# Tuning a minibinder against 6-carboxy-5,6,7,8-tetrahydropterin synthase

A glycine, wedged between two histidines and offering no side chain of its own, sits in a strand at the site we are looking at. The target is 6-carboxy-5,6,7,8-tetrahydropterin synthase from Novosphingobium (possibly just one domain of it), and the binder is an 89-residue miniprotein.

Target sequence: MTKALTGASAILQVAHTGPDGRLHGHTYEVTGWWEGEPCAVEMQARLQSWLEKFDHQSLPPRMSRAEDIGRQCMMALGCTAVDVNRPLERLYARIEP

Starting binder: GLRERLERSGASDERLELPDGVYEVVANQYPLRNLPGLAVAEIFIERISGDSSEVTAANLVRPASRRFSASDLTADQVRSILRNAARYQ

Predicted complex (target, then binder):
Amino acid sequence: MTKALTGASAILQVAHTGPDGRLHGHTYEVTGWWEGEPCAVEMQARLQSWLEKFDHQSLPPRMSRAEDIGRQCMMALGCTAVDVNRPLERLYARIEP
Amino acid sequence: GLRERLERSGASDERLELPDGVYEVVANQYPLRNLPGLAVAEIFIERISGDSSEVTAANLVRPASRRFSASDLTADQVRSILRNAARYQ
Repeated sequence: MTKALTGASAILQVAHTGPDGRLHGHTYEVTGWWEGEPCAVEMQARLQSWLEKFDHQSLPPRMSRAEDIGRQCMMALGCTAVDVNRPLERLYARIEP
Repeated sequence: GLRERLERSGASDERLELPDGVYEVVANQYPLRNLPGLAVAEIFIERISGDSSEVTAANLVRPASRRFSASDLTADQVRSILRNAARYQ
């Protein structure tokens, strides 16, 4: 039996204050994955709209890790899985239930 | 090609020695909406050739959701970009 996941990605650019008191910025590629074969373009629009709430901002410590962002995305958008990646740094995070 | 992440470290301003060659630079700069007057700059550098005579003009316009440029640069041009990026700590 074949399982299909529909994926959509968008860019998120955020900062957080590190332990040294300095701002650290990251450019994330956030990808949501959904079962049920929804329309990919519609899912991308929902992802972009959700990410705009945080984009170009300094985030609080509870959202400073890629995994934290991924968990919030999954809860907000009902994703089956979320990737929160920094491809230019070759660093990857994946959230699954 | 090699990919190096730009980093600032320590209390001293160290000059980065770069081998001659052509470098590709990706720079992301964005203001912070909830911290007026502050912006983040991320600089990523990759040497794509050891022969600086292979420099070619390459400019790309990226999608509007991101700001960055990619070009083939000489070692001197990379050093200039790094000096400018130091103002975004």

Nothing here is measured: every structure and every effect on binding comes from a computer prediction. All mutations are in the binder, and each mutant is built on and compared with the baseline, meaning the best design so far.

## 1. Tyr30Leu + Arg66Phe

Tyr30 is in the binder's second strand and Arg66 is in a loop. The starting design has no reliable docked position, so neither has contacts we can assign. The predicted verdict on this pair is a loss.

The mutant does not settle on the target either, so there are no contacts to explain the drop. The starting design remains the baseline.

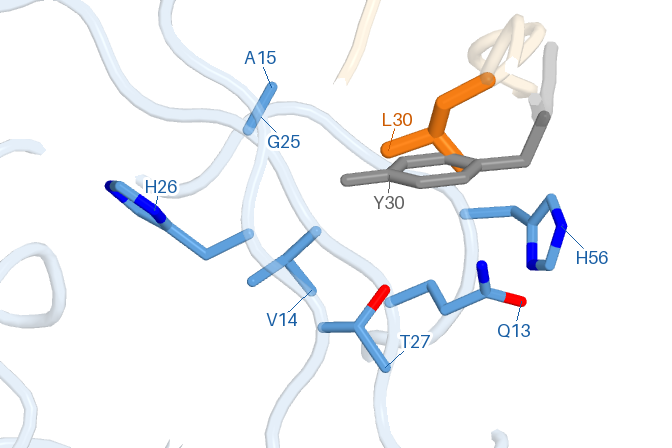
Tyr30Leu near target Gln13, Gly25 and His56, with the old side chain in gray, the new one in orange and target residues in blue. These views use one predicted model apiece and draw its polar contacts as dashes; some don't hold up in repeat predictions, and the text doesn't count them.

## 2. Tyr30Trp

The same unplaced tyrosine now changes on its own. Tyr30Trp leaves the binder's predicted hold on the target far tighter.

A defined complex appears, with Trp30 lying against target Gln13, Gly25, His26 and His56. A glycine leaves the neighboring backbone exposed, and the broad, flat indole probably covers that patch better than tyrosine or leucine can. This mutant becomes the baseline.

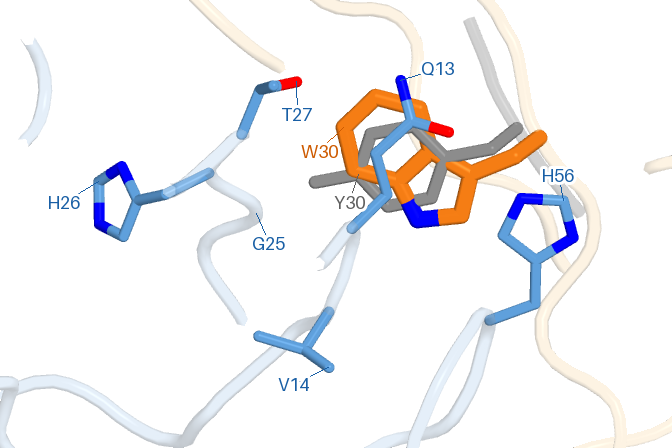
Tyr30Trp among target Gln13, Gly25, His26 and His56.

## 3. Leu32Tyr + Glu42Ile + Phe44His

Leu32, in a binder loop, rests on target Ala15 and Gln57. In the third strand, Glu42 touches target His26 and hydrogen-bonds to Thr27, including its backbone, while Phe44 lies against target Leu88 and Glu89. With these three mutations, predicted binding suffers badly.

The binder no longer docks convincingly. Added bulk, lost hydrogen bonds and a more polar ring could each contribute, and we cannot separate them here.

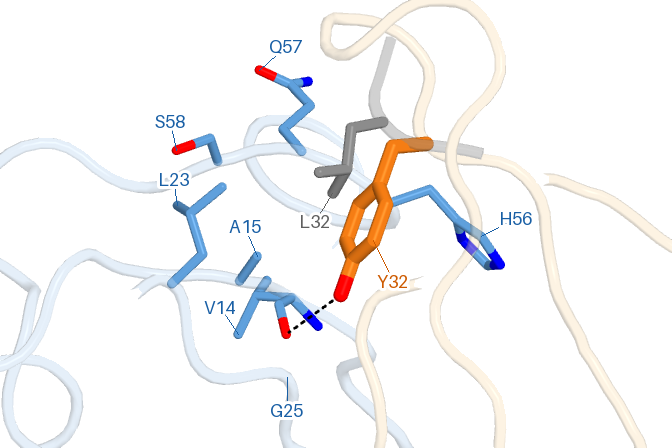
Leu32Tyr near target Ala15, His56 and Gln57.

## 4. Arg5Thr + Glu42Trp + Phe44Tyr

Arg5, in the binder's first helix, leans on target Leu88, as does Phe44. Glu42 bonds to target Thr27 but sits near the like charge of target Glu89. With these mutations in place, the target is predicted to be engaged about as well as by the baseline.

The binder shifts: Thr5 meets target Ile11, Trp42 lies on Thr27, and Tyr44 keeps Leu88. New nonpolar contact and relief of the charge repulsion may offset the lost hydrogen bonds. The baseline stays.

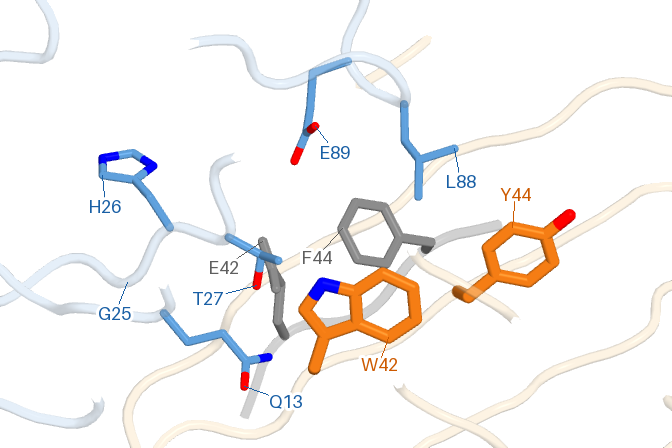
Glu42Trp and Phe44Tyr near target Thr27, Leu88 and Glu89.

## 5. Leu32Phe

Here only Leu32, the binder's contact with target Ala15 and Gln57, is replaced. The Leu32Phe complex is predicted to be far weaker than the baseline's.

Phe32 keeps both partners and adds target Ser58. However, binder Trp30 leaves target Gly25 and picks up Val14, and binder Leu2 and Arg5 lose target Leu88. The rigid ring probably fits less well than leucine and disturbs the seating elsewhere.

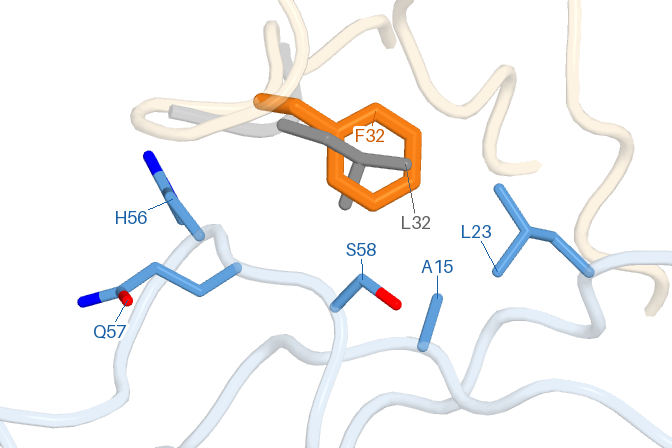
Leu32Phe beside target Ala15, Gln57 and Ser58.

## 6. Leu32Ala + Leu35Val + Val61Ile

Besides Leu32, this changes Leu35, which touches target Ser58 from the same loop, and Val61, which meets target Leu23 from the fourth strand. The predicted verdict is a large loss.

No dependable complex forms. Shortening both leucines may leave the loop underpacked, which would suggest that position 32 needs leucine's particular size, but Val61Ile could share the blame.

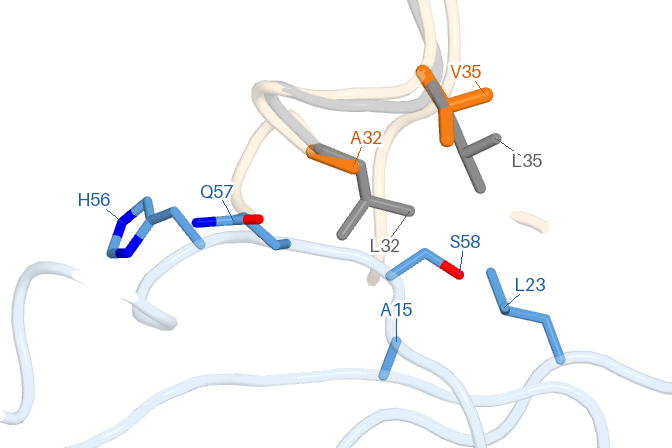
Leu32Ala and Leu35Val near target Ala15, Gln57 and Ser58.

## 7. Leu2Ala + Arg33Glu

Leu2, in the first helix, touches target Leu88. Loop residue Arg33 hydrogen-bonds to the backbone of target Glu52 and Asp55, and it both lies against target His56 and pairs with it backbone to backbone. These mutations leave the predicted hold far looser.

The docking becomes uncertain. Glutamate cannot donate hydrogen bonds to backbone carbonyls as arginine does, and it brings negative charge toward an acidic stretch. That is a plausible cause, though trimming Leu2 may also matter.

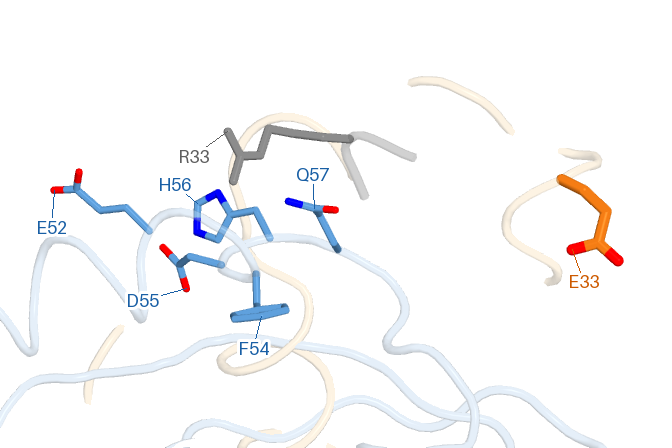
Arg33Glu, laid onto the earlier pose, near target Glu52, Asp55 and His56.

## 8. Arg33Met + Leu35Gln

Arg33 again starts out bonded to the backbone of target Glu52 and Asp55, with Leu35 against target Ser58. For this pair, predicted binding suffers heavily.

Met33 preserves the contacts with target His56, and Gln35 even gains a hydrogen bond to Ser58, but the bonds to Glu52 and Asp55 are gone. The likely lesson is that a long side chain cannot stand in for the guanidinium group, although the glutamine's effect is not isolated.

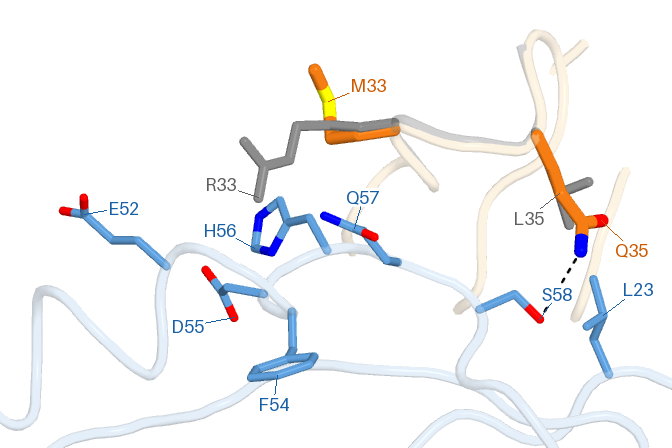
Arg33Met and Leu35Gln near target Glu52, Asp55, His56 and Ser58.

## 9. Asn28Asp + Ser80Arg

Asn28, in the second strand, only grazes target Gln13 and Thr27. Ser80, in the second helix, has no lasting contact. With both mutations in place, the target is predicted to be engaged better than by the baseline.

Asp28 hydrogen-bonds to target Gln13, and binder Trp30 trades target His26 for Val14. A carboxylate is a good acceptor for a glutamine amide, so this may explain the gain, but an indirect effect of Arg80, still off the interface, remains possible. Both mutations join the baseline.

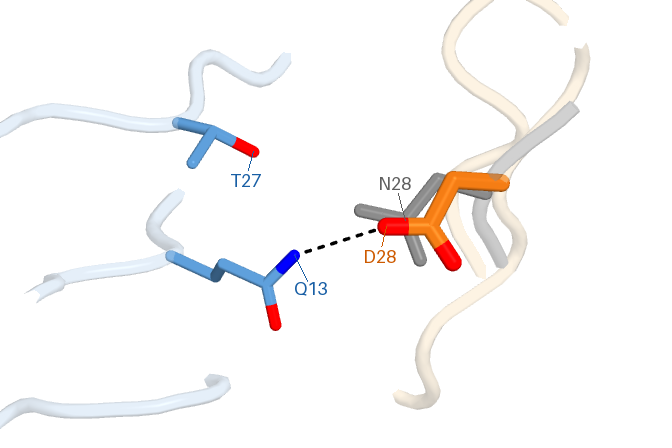
Asn28Asp beside target Gln13 and Thr27.

## 10. Glu14Arg + Ser52Asp + Ser53Asp

Binder Glu14 is in the first strand and the two serines are in a loop, all without regular target contact. This mutant is predicted to bind about as tightly as the baseline.

Asp53 forms a salt bridge with target Arg90, while the other two remain clear of the target. An exposed ion pair may earn little because it competes with water. None of these is kept.

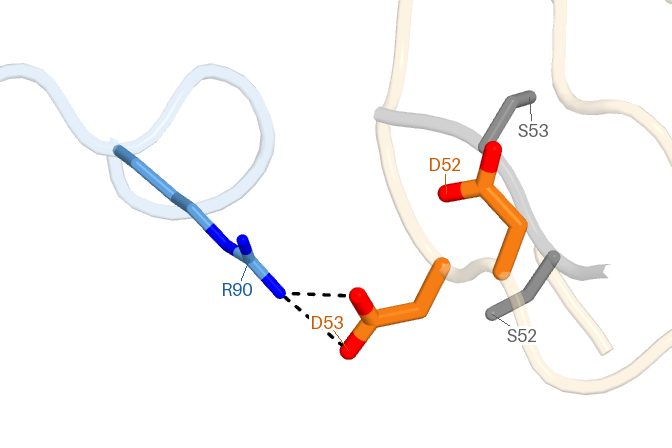
Ser53Asp and Ser52Asp with target Arg90, the old binder laid onto the new pose.

## 11. Ser53Asp

Now Ser53, which has no lasting partner on the target, changes alone. The predicted verdict is a large loss.

The salt bridge to target Arg90 forms again, but the binder shifts and its Leu2 and Leu6 come off target Leu88. That lost hydrophobic contact may be the cost. Since the previous mutant tolerates the same aspartate, the penalty seems to depend on context.

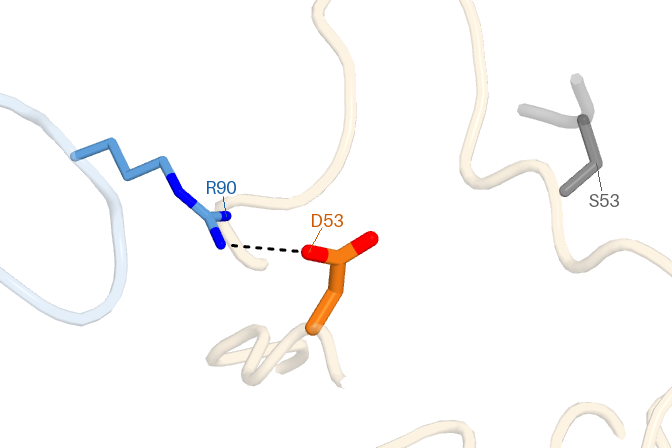
Ser53Asp with target Arg90, the old binder laid onto the new pose.

## 12. Gly37Lys

Gly37 sits in a binder loop just past Leu35 and makes no persistent target contact. Gly37Lys leaves the predicted hold far looser.

The binder has no clear placement, and no direct contact accounts for that. Glycine allows backbone angles that other residues resist, so it may help shape the binding loop. Alternatively, there may be no room for a lysine.

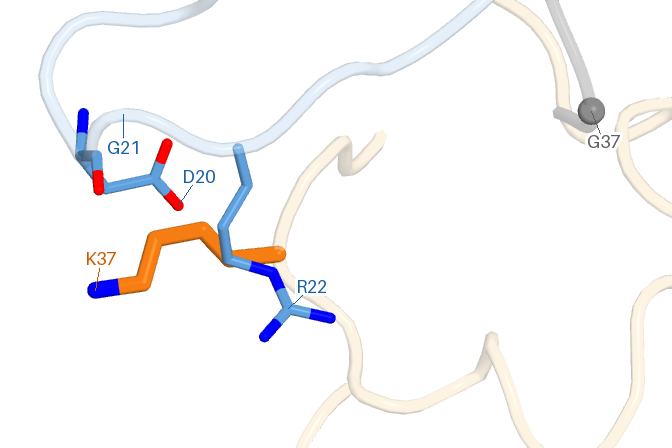
Gly37Lys, laid onto the earlier pose, near target Asp20, Gly21 and Arg22.

## 13. Trp30Phe + Glu42Asp + Ile81Phe

Trp30 now covers target Gln13, Val14, Gly25 and His56. Glu42 touches target His26 and bonds to Thr27, and Ile81, in the second helix, is off the interface. With this set, predicted binding suffers severely.

Phe30 fails to reach target Gly25, and the shorter Asp42 keeps a bond to Thr27 but loses its backbone and His26. Binder Phe44 also parts from target Glu89. Both shortened side chains are suspects, and Phe81 could affect the fold.

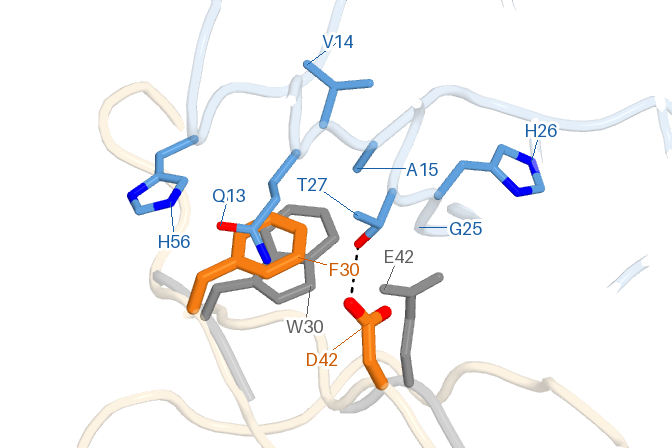
Trp30Phe and Glu42Asp near target Gly25, His26, Thr27 and His56.

## 14. Glu7Asp + Ala41Val + Arg66Gln

Glu7 and Arg66 are in binder loops and Ala41 is in the third strand, none in sustained contact with the target. With these mutations in place, the target is predicted to be engaged better than by the baseline.

The new residues make no lasting contacts either, while binder Leu32 loses target Ala15 and binder Val55 loses target Leu88. The contacts do not explain the gain. Valine's preference for strands might steady the fold, but that is a guess. All three are carried forward.

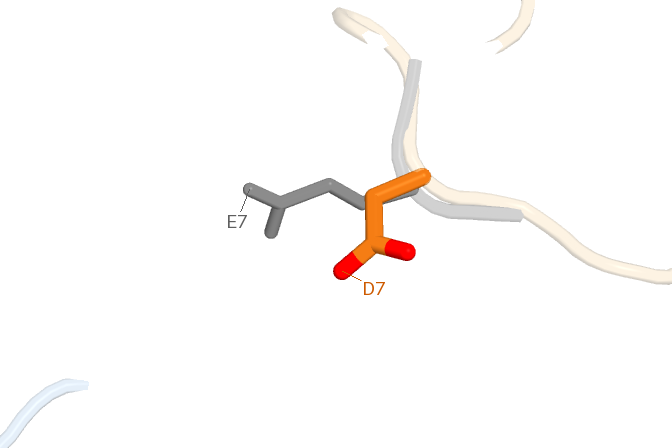
Glu7Asp, with no target residue close enough to be drawn.

## 15. Glu46Arg + Ser53Asp + Arg62Leu

In this baseline, Ser53 just brushes target Arg90, while strand residues Glu46 and Arg62 have no regular partners. The mutant complex is predicted to be about as tight as the baseline's.

Asp53 bridges to target Arg90 and binder Val55 regains target Leu88. Meanwhile, binder Leu2 loses Leu88 and binder Arg8 loses its hydrogen bond to target Gln13. The changes may simply cancel, and the baseline stands.

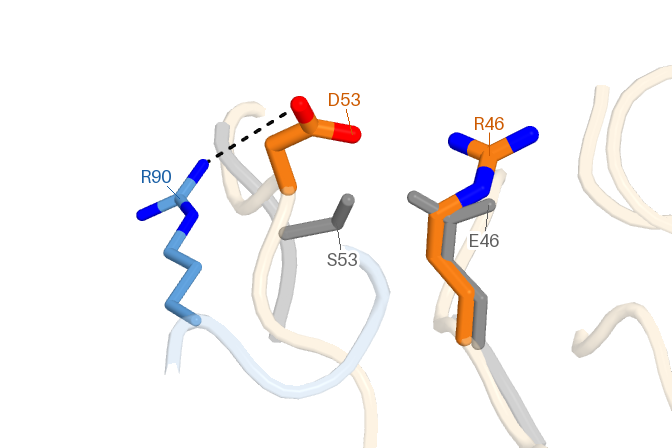
Ser53Asp and Glu46Arg, with target Arg90.

## 16. Trp30Ser + Asn34Gln

Trp30 lies across the patch around target Gly25. Loop residue Asn34 touches target Gln57 and Ser58 and hydrogen-bonds to the Ser58 backbone. The predicted verdict is a large loss.

A credible complex no longer forms. Serine offers almost none of the indole's surface, which fits the other results at position 30, though the longer Gln34 may also misplace its amide.

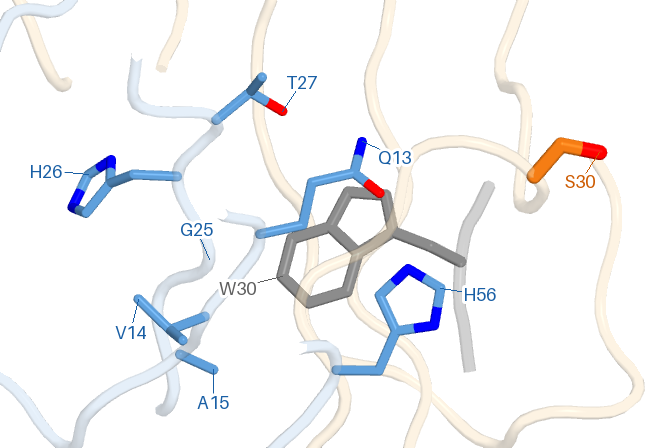
Trp30Ser, laid onto the earlier pose, near target Gln13, Val14, Gly25 and His56.

## 17. Leu32Tyr + Arg33His + Leu35Ser

Leu32 rests on target Gln57, Arg33 grips the target's stretch from Glu52 to Gln57, and Leu35 touches target Ser58. These mutations leave the predicted hold looser.

The binder docks in a different way, with Tyr32 and Ser35 out of contact and His33 only skimming target Arg90. Rewriting so much of the loop probably removes what holds the original orientation.

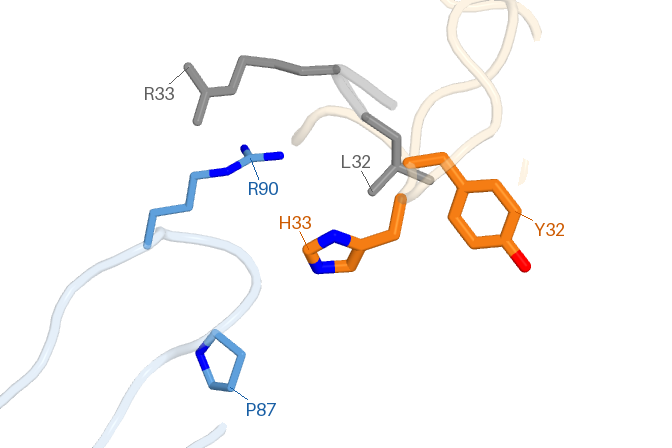
Arg33His and Leu32Tyr with target Pro87 and Arg90, the old binder laid onto the new pose.

## 18. Ser53Asp + Arg67Pro

Ser53 makes only glancing contact with target Arg90, and loop residue Arg67 has no settled partner. For this pair, predicted binding is essentially unaffected.

Asp53 again pairs with target Arg90, binder Arg8 moves its hydrogen bond from target Gln13 to Thr27, and binder Glu42 loses touch with target Gly25. The salt bridge seems to bring no net benefit, so neither mutation is kept.

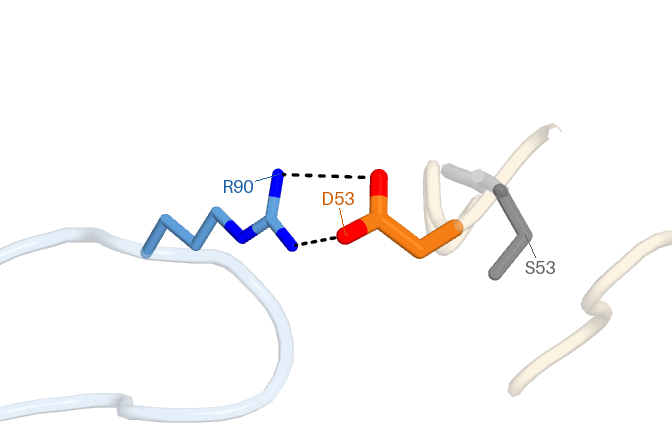
Ser53Asp beside target Arg90.

## What this target wants from a binder

The best design overall is mutant 14, carrying Glu7Asp + Asn28Asp + Tyr30Trp + Ala41Val + Ser80Arg + Arg66Gln. It has a confidently modelled interface and is predicted to bind far better than the start.

Final binder: GLRERLDRSGASDERLELPDGVYEVVADQWPLRNLPGLAVVEIFIERISGDSSEVTAANLVRPASQRFSASDLTADQVRRILRNAARYQ

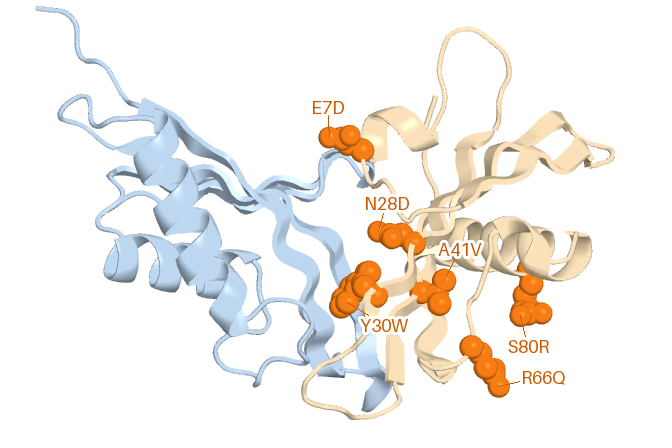
The whole final complex, with the target in pale blue, the binder in pale orange and the side chains that differ from the start as orange spheres.

Above all, the predictions favor tryptophan at binder position 30, spread over target Gln13, Val14, Gly25 and His56. Next comes the adjoining binder loop: leucine at 32 against target Gln57, arginine at 33 donating hydrogen bonds to the backbone of target Glu52 and Asp55, and glycine at 37. Binder Asn34 and Leu35 cover target Ser58, although neither is tested alone.

Around that core, the predictions favor an acceptor such as binder Asp28 for target Gln13, and hydrophobic residues such as binder Leu2 and Leu6 on target Leu88. Binder Glu42 and Asn59 bond to the target backbone at Thr27 and Gly25, but positions 42 and 44 have some latitude, since tryptophan and tyrosine are tolerated there in one combination.

The predictions argue against smaller side chains at 30, aromatic rings at 32, replacing Arg33, and lysine at 37. They also give no reason to chase target Arg90: Asp53 makes that salt bridge every time, and no mutant carrying it is predicted to bind better than its baseline.